# An antibody Fv against an XRE family transcriptional regulator

The target, an XRE family transcriptional regulator: MEKINNNLTSWDDHLDNKYGKQGTTTREKYEQEFEAFKIGVLIQEARKKQHLTQEQLAEKVGTTKNYISRIENNASDIRLSTLMRIISEGLGGHLKLSVDI

The starting Fv: VH: QVQLVQSGAEVKKPGSSVKVSCKASGGTLYFYRISWVRQAPGQGLEWMGWILRLRDRTNYAQKFQGRVIITADESSNTAYMELNSLKSEDTAVYYCAKGRGVYYIEYPGDEDPIRPIWGQGTMVTVSS VL: DIVLTQTPLSLPVSLGDQASISCRSSQSVVDSDGNNDLHWYLQKPGQSPKLLIYKVSNRLSGVPDRFSGSGSGTDFTLKISRVEAEDLGVYFCSQEGRGGRLTFGAGTKLELK

The predicted pose of the binder on its target:
Amino acid sequence: MEKINNNLTSWDDHLDNKYGKQGTTTREKYEQEFEAFKIGVLIQEARKKQHLTQEQLAEKVGTTKNYISRIENNASDIRLSTLMRIISEGLGGHLKLSVDI
Amino acid sequence: QVQLVQSGAEVKKPGSSVKVSCKASGGTLYFYRISWVRQAPGQGLEWMGWILRLRDRTNYAQKFQGRVIITADESSNTAYMELNSLKSEDTAVYYCAKGRGVYYIEYPGDEDPIRPIWGQGTMVTVSS
Amino acid sequence: DIVLTQTPLSLPVSLGDQASISCRSSQSVVDSDGNNDLHWYLQKPGQSPKLLIYKVSNRLSGVPDRFSGSGSGTDFTLKISRVEAEDLGVYFCSQEGRGGRLTFGAGTKLELK
Repeated sequence: MEKINNNLTSWDDHLDNKYGKQGTTTREKYEQEFEAFKIGVLIQEARKKQHLTQEQLAEKVGTTKNYISRIENNASDIRLSTLMRIISEGLGGHLKLSVDI
Repeated sequence: QVQLVQSGAEVKKPGSSVKVSCKASGGTLYFYRISWVRQAPGQGLEWMGWILRLRDRTNYAQKFQGRVIITADESSNTAYMELNSLKSEDTAVYYCAKGRGVYYIEYPGDEDPIRPIWGQGTMVTVSS
Repeated sequence: DIVLTQTPLSLPVSLGDQASISCRSSQSVVDSDGNNDLHWYLQKPGQSPKLLIYKVSNRLSGVPDRFSGSGSGTDFTLKISRVEAEDLGVYFCSQEGRGGRLTFGAGTKLELK
């Protein structure tokens, strides 16, 4: 128990120091950007697993390569409906969330 | 498919530390709980803890609290388990294992998201 | 934490026999979705554990249909209808509890008489 304290520079402590505590305007904006980043990484890895280029994925969902690239790198404003369409129509899958709590 | 490759066997003296690596290929560790499980010779499986980089969380078994440190480096896609203050009873094969992802895309007939992947194991021998 | 108790700890058989292995949990293993989160692994000498059956009765692809799992709540059984040489090894039940904590039974060694 006590020995763990020497090794805990947790992500939460880092975020508090850099962006402020949870509930502040600055911290809420960071949390939204972080979740968008996670979604972009998920889409990129799934696209690569299906052996698709960004252009091929864009064609399947009726959008542009530039839009796919933007989502994969920074998807802070993607609508859920658009995300579900990319996953189902472009990648042929279904998004799952494995909640543990 | 994701594969997990662990560092080689180690021989350690009592009181020292060991740090075992677990490198993933074929997919990022970011979305998965990476667990560490050990097995002493002729014994059962003993869970030590896990790390989940997605939420920057670790969880340790009570038995190892204070002695084990589990970390991960996203840039090298490698998880690590460090066990301190080694004793002879820490002699075991140490495994890393990837469980089901917290977020994942399910494809019809694809068992990859639910199939656990285990590293090949790392023998750590603690003897004087 | 949940304790998984396997019986027997050693199960000597002849090839072609039916084998039956029990796993009893100290508490219900039903998760929030209503699934029994109880799994079966086989470990052969010198190898990592290999998942055979997940969530009580679901065989992974490539696992022969002579393996079957059953049970609910706290009592679970793995059956092998006709033991073959490649089935020999140590069988573990496992479950994932709250906080992603893993629990394993002590193992059942399936071995030739």

The site combines a helical face, around Leu42 and Lys49, with a strand running from His94 to Leu97 and the tail beyond it. CDR-H3 pairs with this stretch through backbone hydrogen bonds from VH Val102, Tyr104 and Glu106, while CDR-H1 lies against the helix.

Binder residues carry VH or VL and are numbered sequentially along each chain; all other residues belong to the target. Every structure and binding outcome here is a computer prediction, not a measurement.

## CDR-H3 between helix and strand

Step 1 is VH Ile105→His, replacing a side chain that packs against Leu42, Ile87 and Gly93. Its predicted affinity trails that of the current lead, the starting design. The variant cannot be placed on the target with confidence, so its contacts are unknown. A polar imidazole is probably a poor match for this greasy patch.

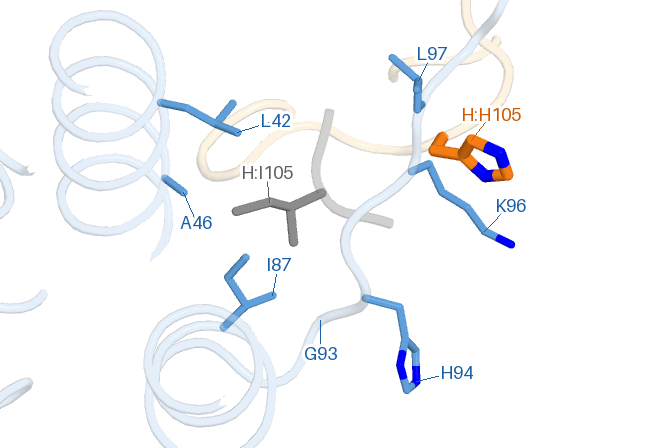
VH Ile105→His overlaid on the earlier pose near Leu42, Ile87 and Gly93, with the old side chain gray, the new one orange and target residues blue. Each close-up shows one of several predicted models, with close polar atoms joined by dashes; the text counts only contacts that most of the models share.

Step 2 is VH Tyr103→Ile, where the tyrosine rests on Leu97. This mutation greatly increases predicted affinity, and the variant becomes the current lead. Isoleucine packs against Ile39, Leu42, Leu95 and Leu97, suggesting that a compact, branched side chain settles among these aliphatic residues better than a ring does. The pose also shifts: VH Arg55 gains Phe37, while VH Arg33 loses its salt bridge to Asp100.

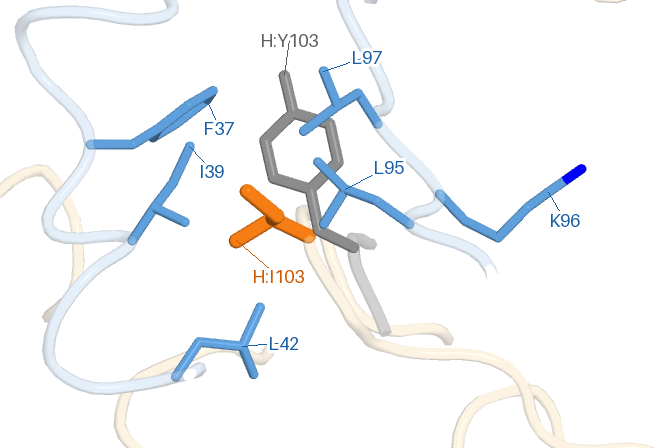
VH Tyr103→Ile among Ile39, Leu42, Leu95 and Leu97.

Step 3 tests VH Gly101→Pro, at a position with no lasting target contact. The predicted outcome is little change in affinity, so glycine stays. Proline makes no steady contact either, although VH Tyr107 picks up Leu91. The loop apparently tolerates a more constrained backbone here.

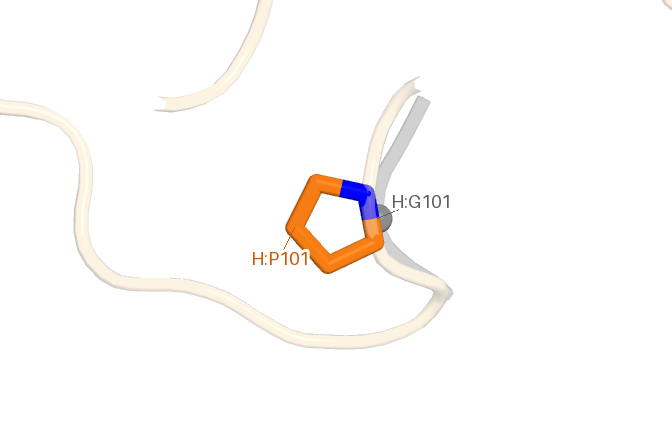
VH Gly101→Pro, with no target residue close enough to draw.

In step 4 the change is VH Tyr107→Phe, removing a hydrogen bond to Gln50 from a ring that lies over Gly92 and Gly93. The modelled hold is about as tight as before, and the lead stands. Phenylalanine packs on Ala46, Gln50, Leu91 and both glycines. Either the hydroxyl matters little or the broader packing makes up for it.

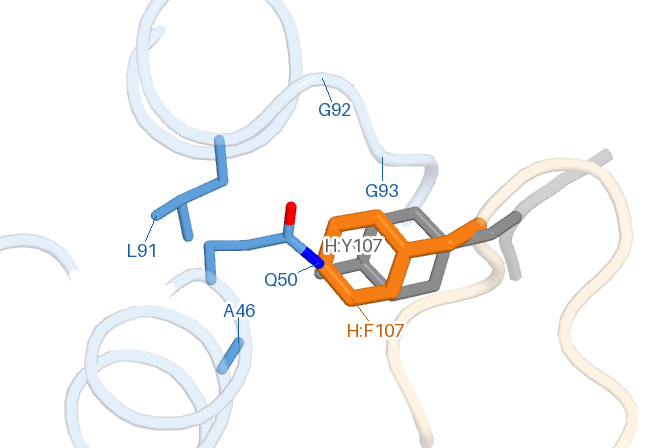
VH Tyr107→Phe beside Ala46, Gln50, Leu91, Gly92 and Gly93.

Step 5 combines VH Val102→Glu + VH Pro113→His + VL Asp31→Tyr. Only the valine has a steady contact, a backbone hydrogen bond with Ser98. According to the prediction, this variant binds worse than the current lead, and it is dropped. Glutamate keeps the backbone bond, and the other two positions remain off the target. The pose shifts, breaking salt bridges from VH Arg55 to Glu33 and VL Asp33 to Lys18, while one forms between VH Asp112 and Lys49. The loss cannot be assigned to any one mutation.

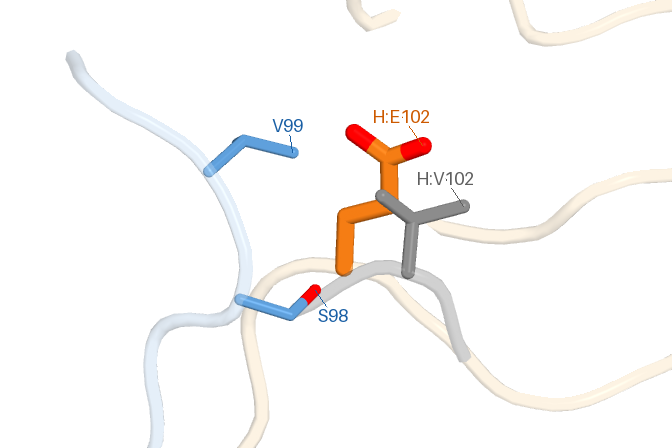
VH Val102→Glu near Ser98 and Val99, with the old binder overlaid on the new pose.

## CDR-H1 and CDR-H2 along the helix

Step 6, VH Phe31→Trp, enlarges a ring that sits on Val41 and Leu42. The predicted affinity roughly equals that of the current lead, which is kept. Tryptophan retains both contacts and also packs against and hydrogen-bonds to Glu45. A bond to an exposed carboxylate competes with water, which may be why it adds so little.

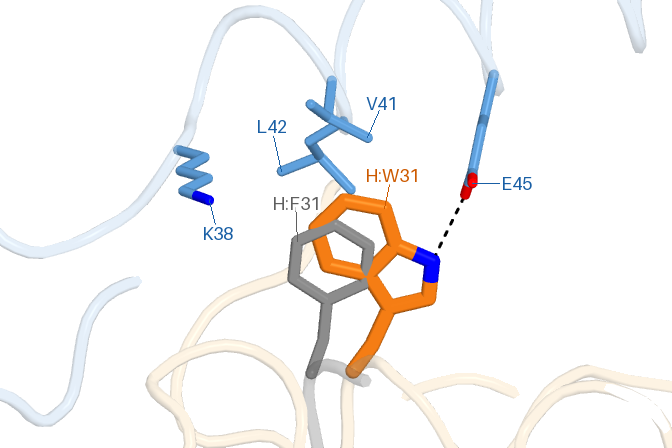
VH Phe31→Trp against Lys38, Val41, Leu42 and Glu45.

Step 7 is VH Arg55→Tyr. The arginine forms a salt bridge with Glu33 and packs on Phe37. Introducing tyrosine sharply decreases predicted affinity, so arginine stays. In a shifted pose, the ring touches Ile101 instead of either former partner, and the bridge from VL Asp33 to Lys18 disappears. The position seems to suit a long, flexible, positive side chain, though charge and shape are not tested separately.

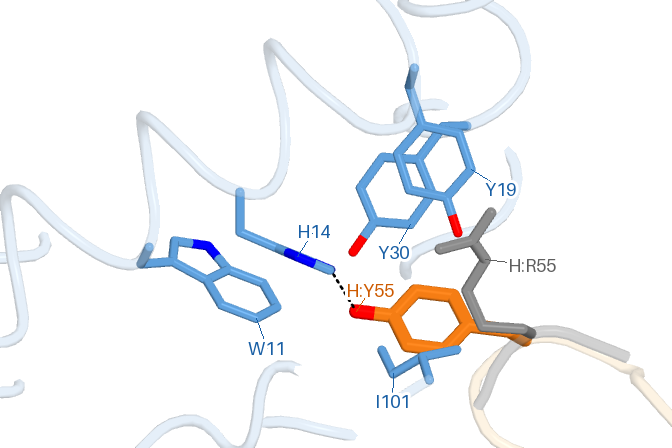
VH Arg55→Tyr with Trp11, His14, Tyr19, Tyr30 and Ile101 of the target, the old binder overlaid on the new pose.

## CDR-H3 and the light chain

Step 8 brings together VH Gly101→Pro + VH Tyr107→Ile + VL Gly99→Tyr. Beforehand, VH Gly101 has no steady partner, VH Tyr107 bonds to Gln50 and covers Gly92 and Gly93, and VL Gly99 grazes Asp100. The prediction is a gain of affinity, and all three pass into the current lead.

The new side chains touch little. VH Pro101 brushes Ser98, VH Ile107 skims the patch from Ala46 and Gln50 to Gly93, and VL Tyr99 has no steady contact. Elsewhere, VH Tyr30 bonds to the Ala36 backbone, framework VH Glu74 pairs with Lys38, and VH Ile105 reaches Ile43, although VL Asp33 loses Lys18. The benefit may therefore lie in how the Fv sits. Proline alone made little difference in step 3, and neither other mutation is isolated.

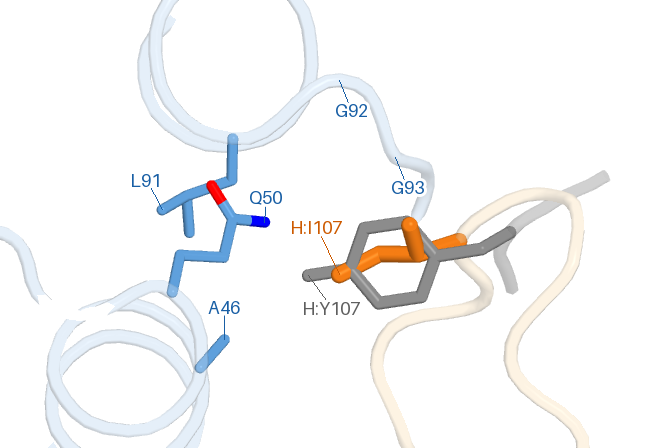
VH Tyr107→Ile near Ala46, Gln50, Leu91, Gly92 and Gly93.

In step 9 the change is VL Asn36→Thr, at a residue that makes no steady contact with the target. The modelled hold is tighter, and this variant becomes the current lead. Threonine also stays off the target, but its CDR-L1 neighbors engage the tail: VL Ser32 hydrogen-bonds to Asp100, and VL Asp33 to Ser98 and the Val99 backbone. The likely effect is indirect, through the positioning of the loop.

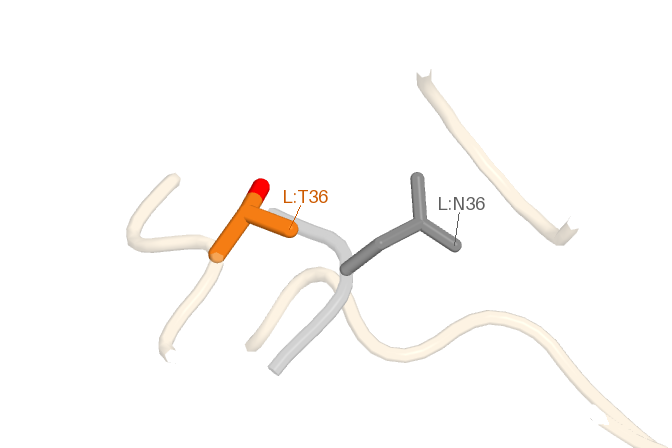
VL Asn36→Thr, with no target residue near enough to show.

## Around Glu45 and Lys49

Step 10 is VH Gly27→Ala, where the glycine only just reaches Glu45. The variant is predicted to bind much like the current lead and is not kept. Alanine has no steady contact, while neighboring VH Thr28 gains a hydrogen bond to Glu45. This small rearrangement at the rim appears to count for little.

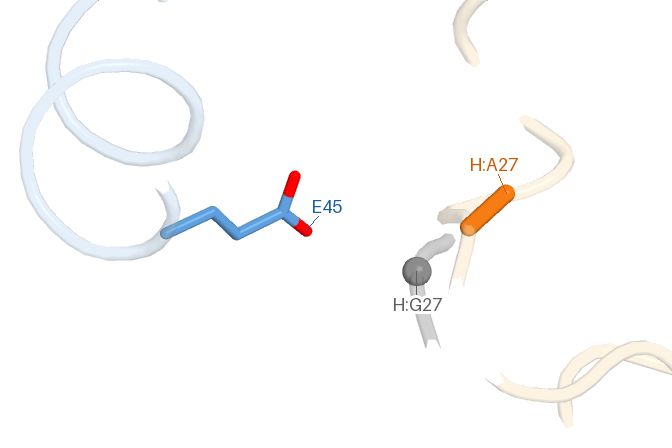
VH Gly27→Ala near Glu45.

Step 11, VH Asp112→Ser, removes a salt bridge with Lys49. The computed affinity about matches that of the current lead, which stands. Serine hydrogen-bonds to the same lysine, so a neutral polar group might be standing in for the charge.

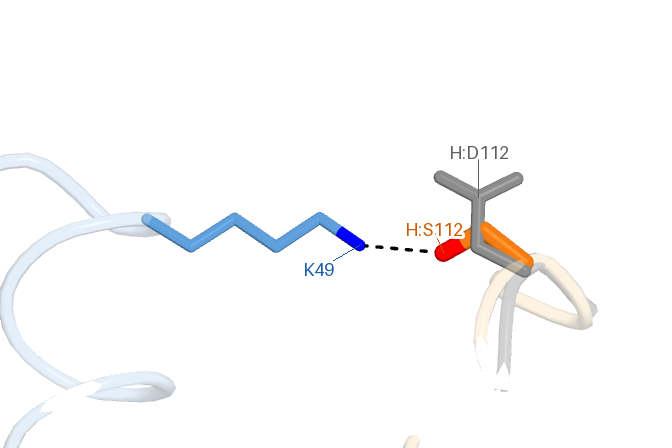
VH Asp112→Ser beside Lys49.

Step 12, VH Asp112→Gly, strips away that salt-bridging side chain altogether. This leaves predicted affinity essentially unchanged, and aspartate remains. Glycine makes no steady contact, and VH Arg55 loses its packing on Ile101. Even the serine's hydrogen bond thus looks dispensable, perhaps because VH Asp110 also pairs with Lys49 in the lead.

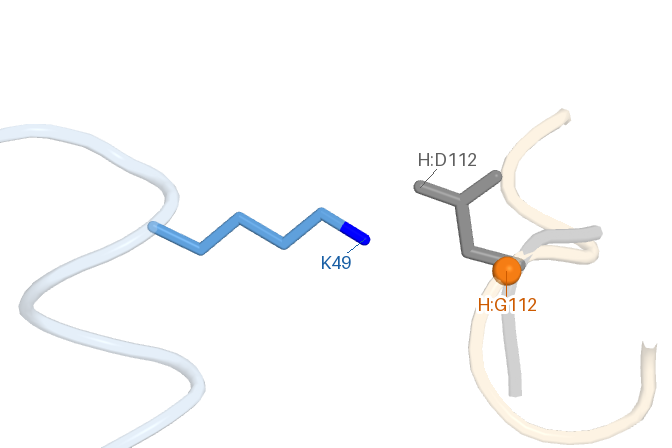
VH Asp112→Gly beside Lys49.

## The central hydrophobic patch and the tail

Step 13 combines VH Ile103→Tyr + VH Ile107→Phe + VL Glu96→Lys. In the lead, VH Ile103 packs on Phe37, Leu42, Leu95 and Leu97, VH Ile107 lightly touches the patch around Leu91, and VL Glu96 has no steady contact. The predicted outcome is a large loss of affinity, and the set is discarded.

VH Tyr103 bonds to the Glu35 backbone and packs on Ile39, Leu42 and Leu97, but not Phe37 or Leu95. VH Phe107 packs on Ala46 and Leu91 through Gly93, and VL Lys96 bonds to the Asp100 backbone. The pose shifts, costing VH Tyr30 its bond to Ala36 and VH Leu54 its contact with Phe37. Step 2 makes the restored tyrosine the main suspect, although this combination cannot prove it.

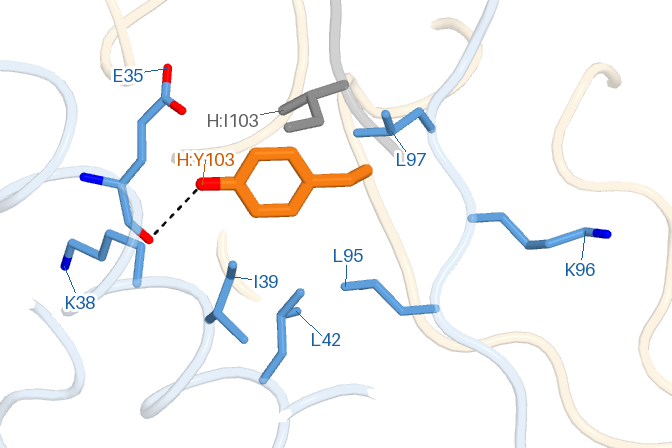
VH Ile103→Tyr near Glu35, Ile39, Leu42, Leu95 and Leu97, with the old binder overlaid on the new pose.

In step 14 the change is VH Arg33→Trp, replacing a hydrogen bond to the Asp100 backbone. The modelled hold is neither clearly tighter nor looser, so arginine is retained. Tryptophan packs on Val99, and VH Pro101 gains a backbone bond to Ser98. Meanwhile VH Arg55 and VH Val102 lose Ile101, and VL Ser32 loses Asp100. These exchanges plausibly cancel.

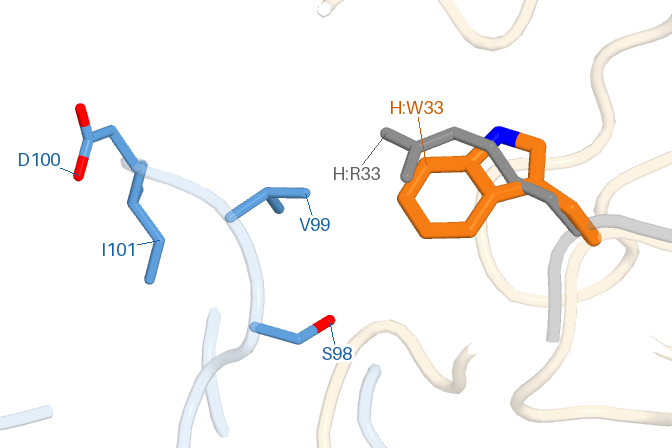
VH Arg33→Trp along Ser98, Val99, Asp100 and Ile101.

Step 15 is VH Ile103→Trp, again at the residue nestled among Phe37, Leu42, Leu95 and Leu97. The prediction has it binding worse than the current lead, so isoleucine stays. The indole spreads over the target's Tyr30, Glu33, Phe34, Phe37 and Leu95 through Leu97, but gives up Leu42, and VL Asp33 loses its bond to Ser98. As with tyrosine, a bulky ring probably fits this hollow less well, however many residues it touches.

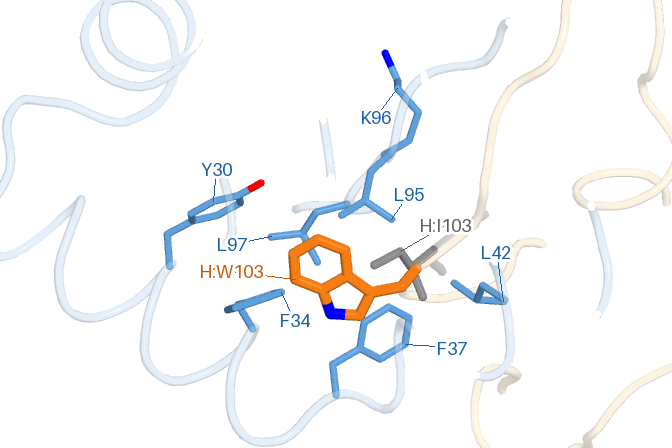
VH Ile103→Trp among the target's Tyr30, Phe34, Phe37, Leu42, Leu95 and Leu97.

## What this target wants from a binder

The best design is the lead from step 9: VH: QVQLVQSGAEVKKPGSSVKVSCKASGGTLYFYRISWVRQAPGQGLEWMGWILRLRDRTNYAQKFQGRVIITADESSNTAYMELNSLKSEDTAVYYCAKGRPVIYIEIPGDEDPIRPIWGQGTMVTVSS VL: DIVLTQTPLSLPVSLGDQASISCRSSQSVVDSDGNTDLHWYLQKPGQSPKLLIYKVSNRLSGVPDRFSGSGSGTDFTLKISRVEAEDLGVYFCSQEGRYGRLTFGAGTKLELK

It carries VH Gly101→Pro + VH Tyr103→Ile + VH Tyr107→Ile + VL Asn36→Thr + VL Gly99→Tyr. Its modelled interface is confident, and it is predicted to bind far better than the starting Fv.

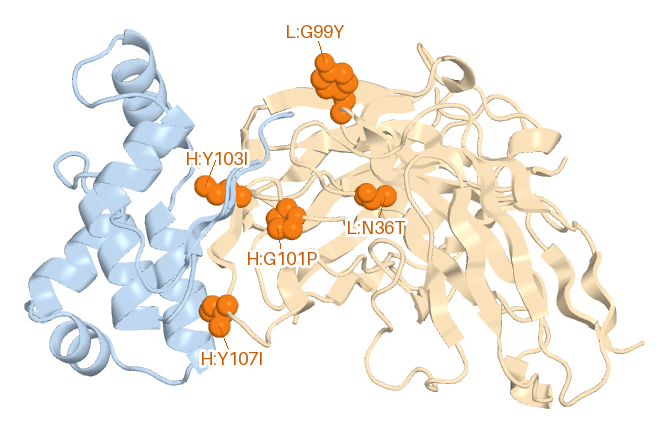
The final complex, with the target pale blue, the binder pale orange and side chains that differ from the start as orange spheres.

The predictions favor a CDR-H3 that pairs its backbone with His94, Lys96 and Ser98 while setting branched aliphatic side chains into the hydrophobic surface alongside. VH Ile103 covers Phe37, Leu42, Leu95 and Leu97, and VH Ile105 covers Leu42, Ile43 and Ile87. Around this core, they favor arginine at VH 55, an aromatic ring at VH 31, and threonine at VL 36, with CDR-L1 hydrogen-bonded to the tail. VH Glu74, Glu106 and Asp110 meet target lysines, though their importance is untested.

The substitutions tried at VH 27, 33 and 112 make little predicted difference, as do proline alone at VH 101 and phenylalanine alone at VH 107. The predictions argue against large aromatics at VH 103, histidine at VH 105 and tyrosine at VH 55. On this target, a good fit in the hydrophobic center appears to matter more than extra contacts at the edge.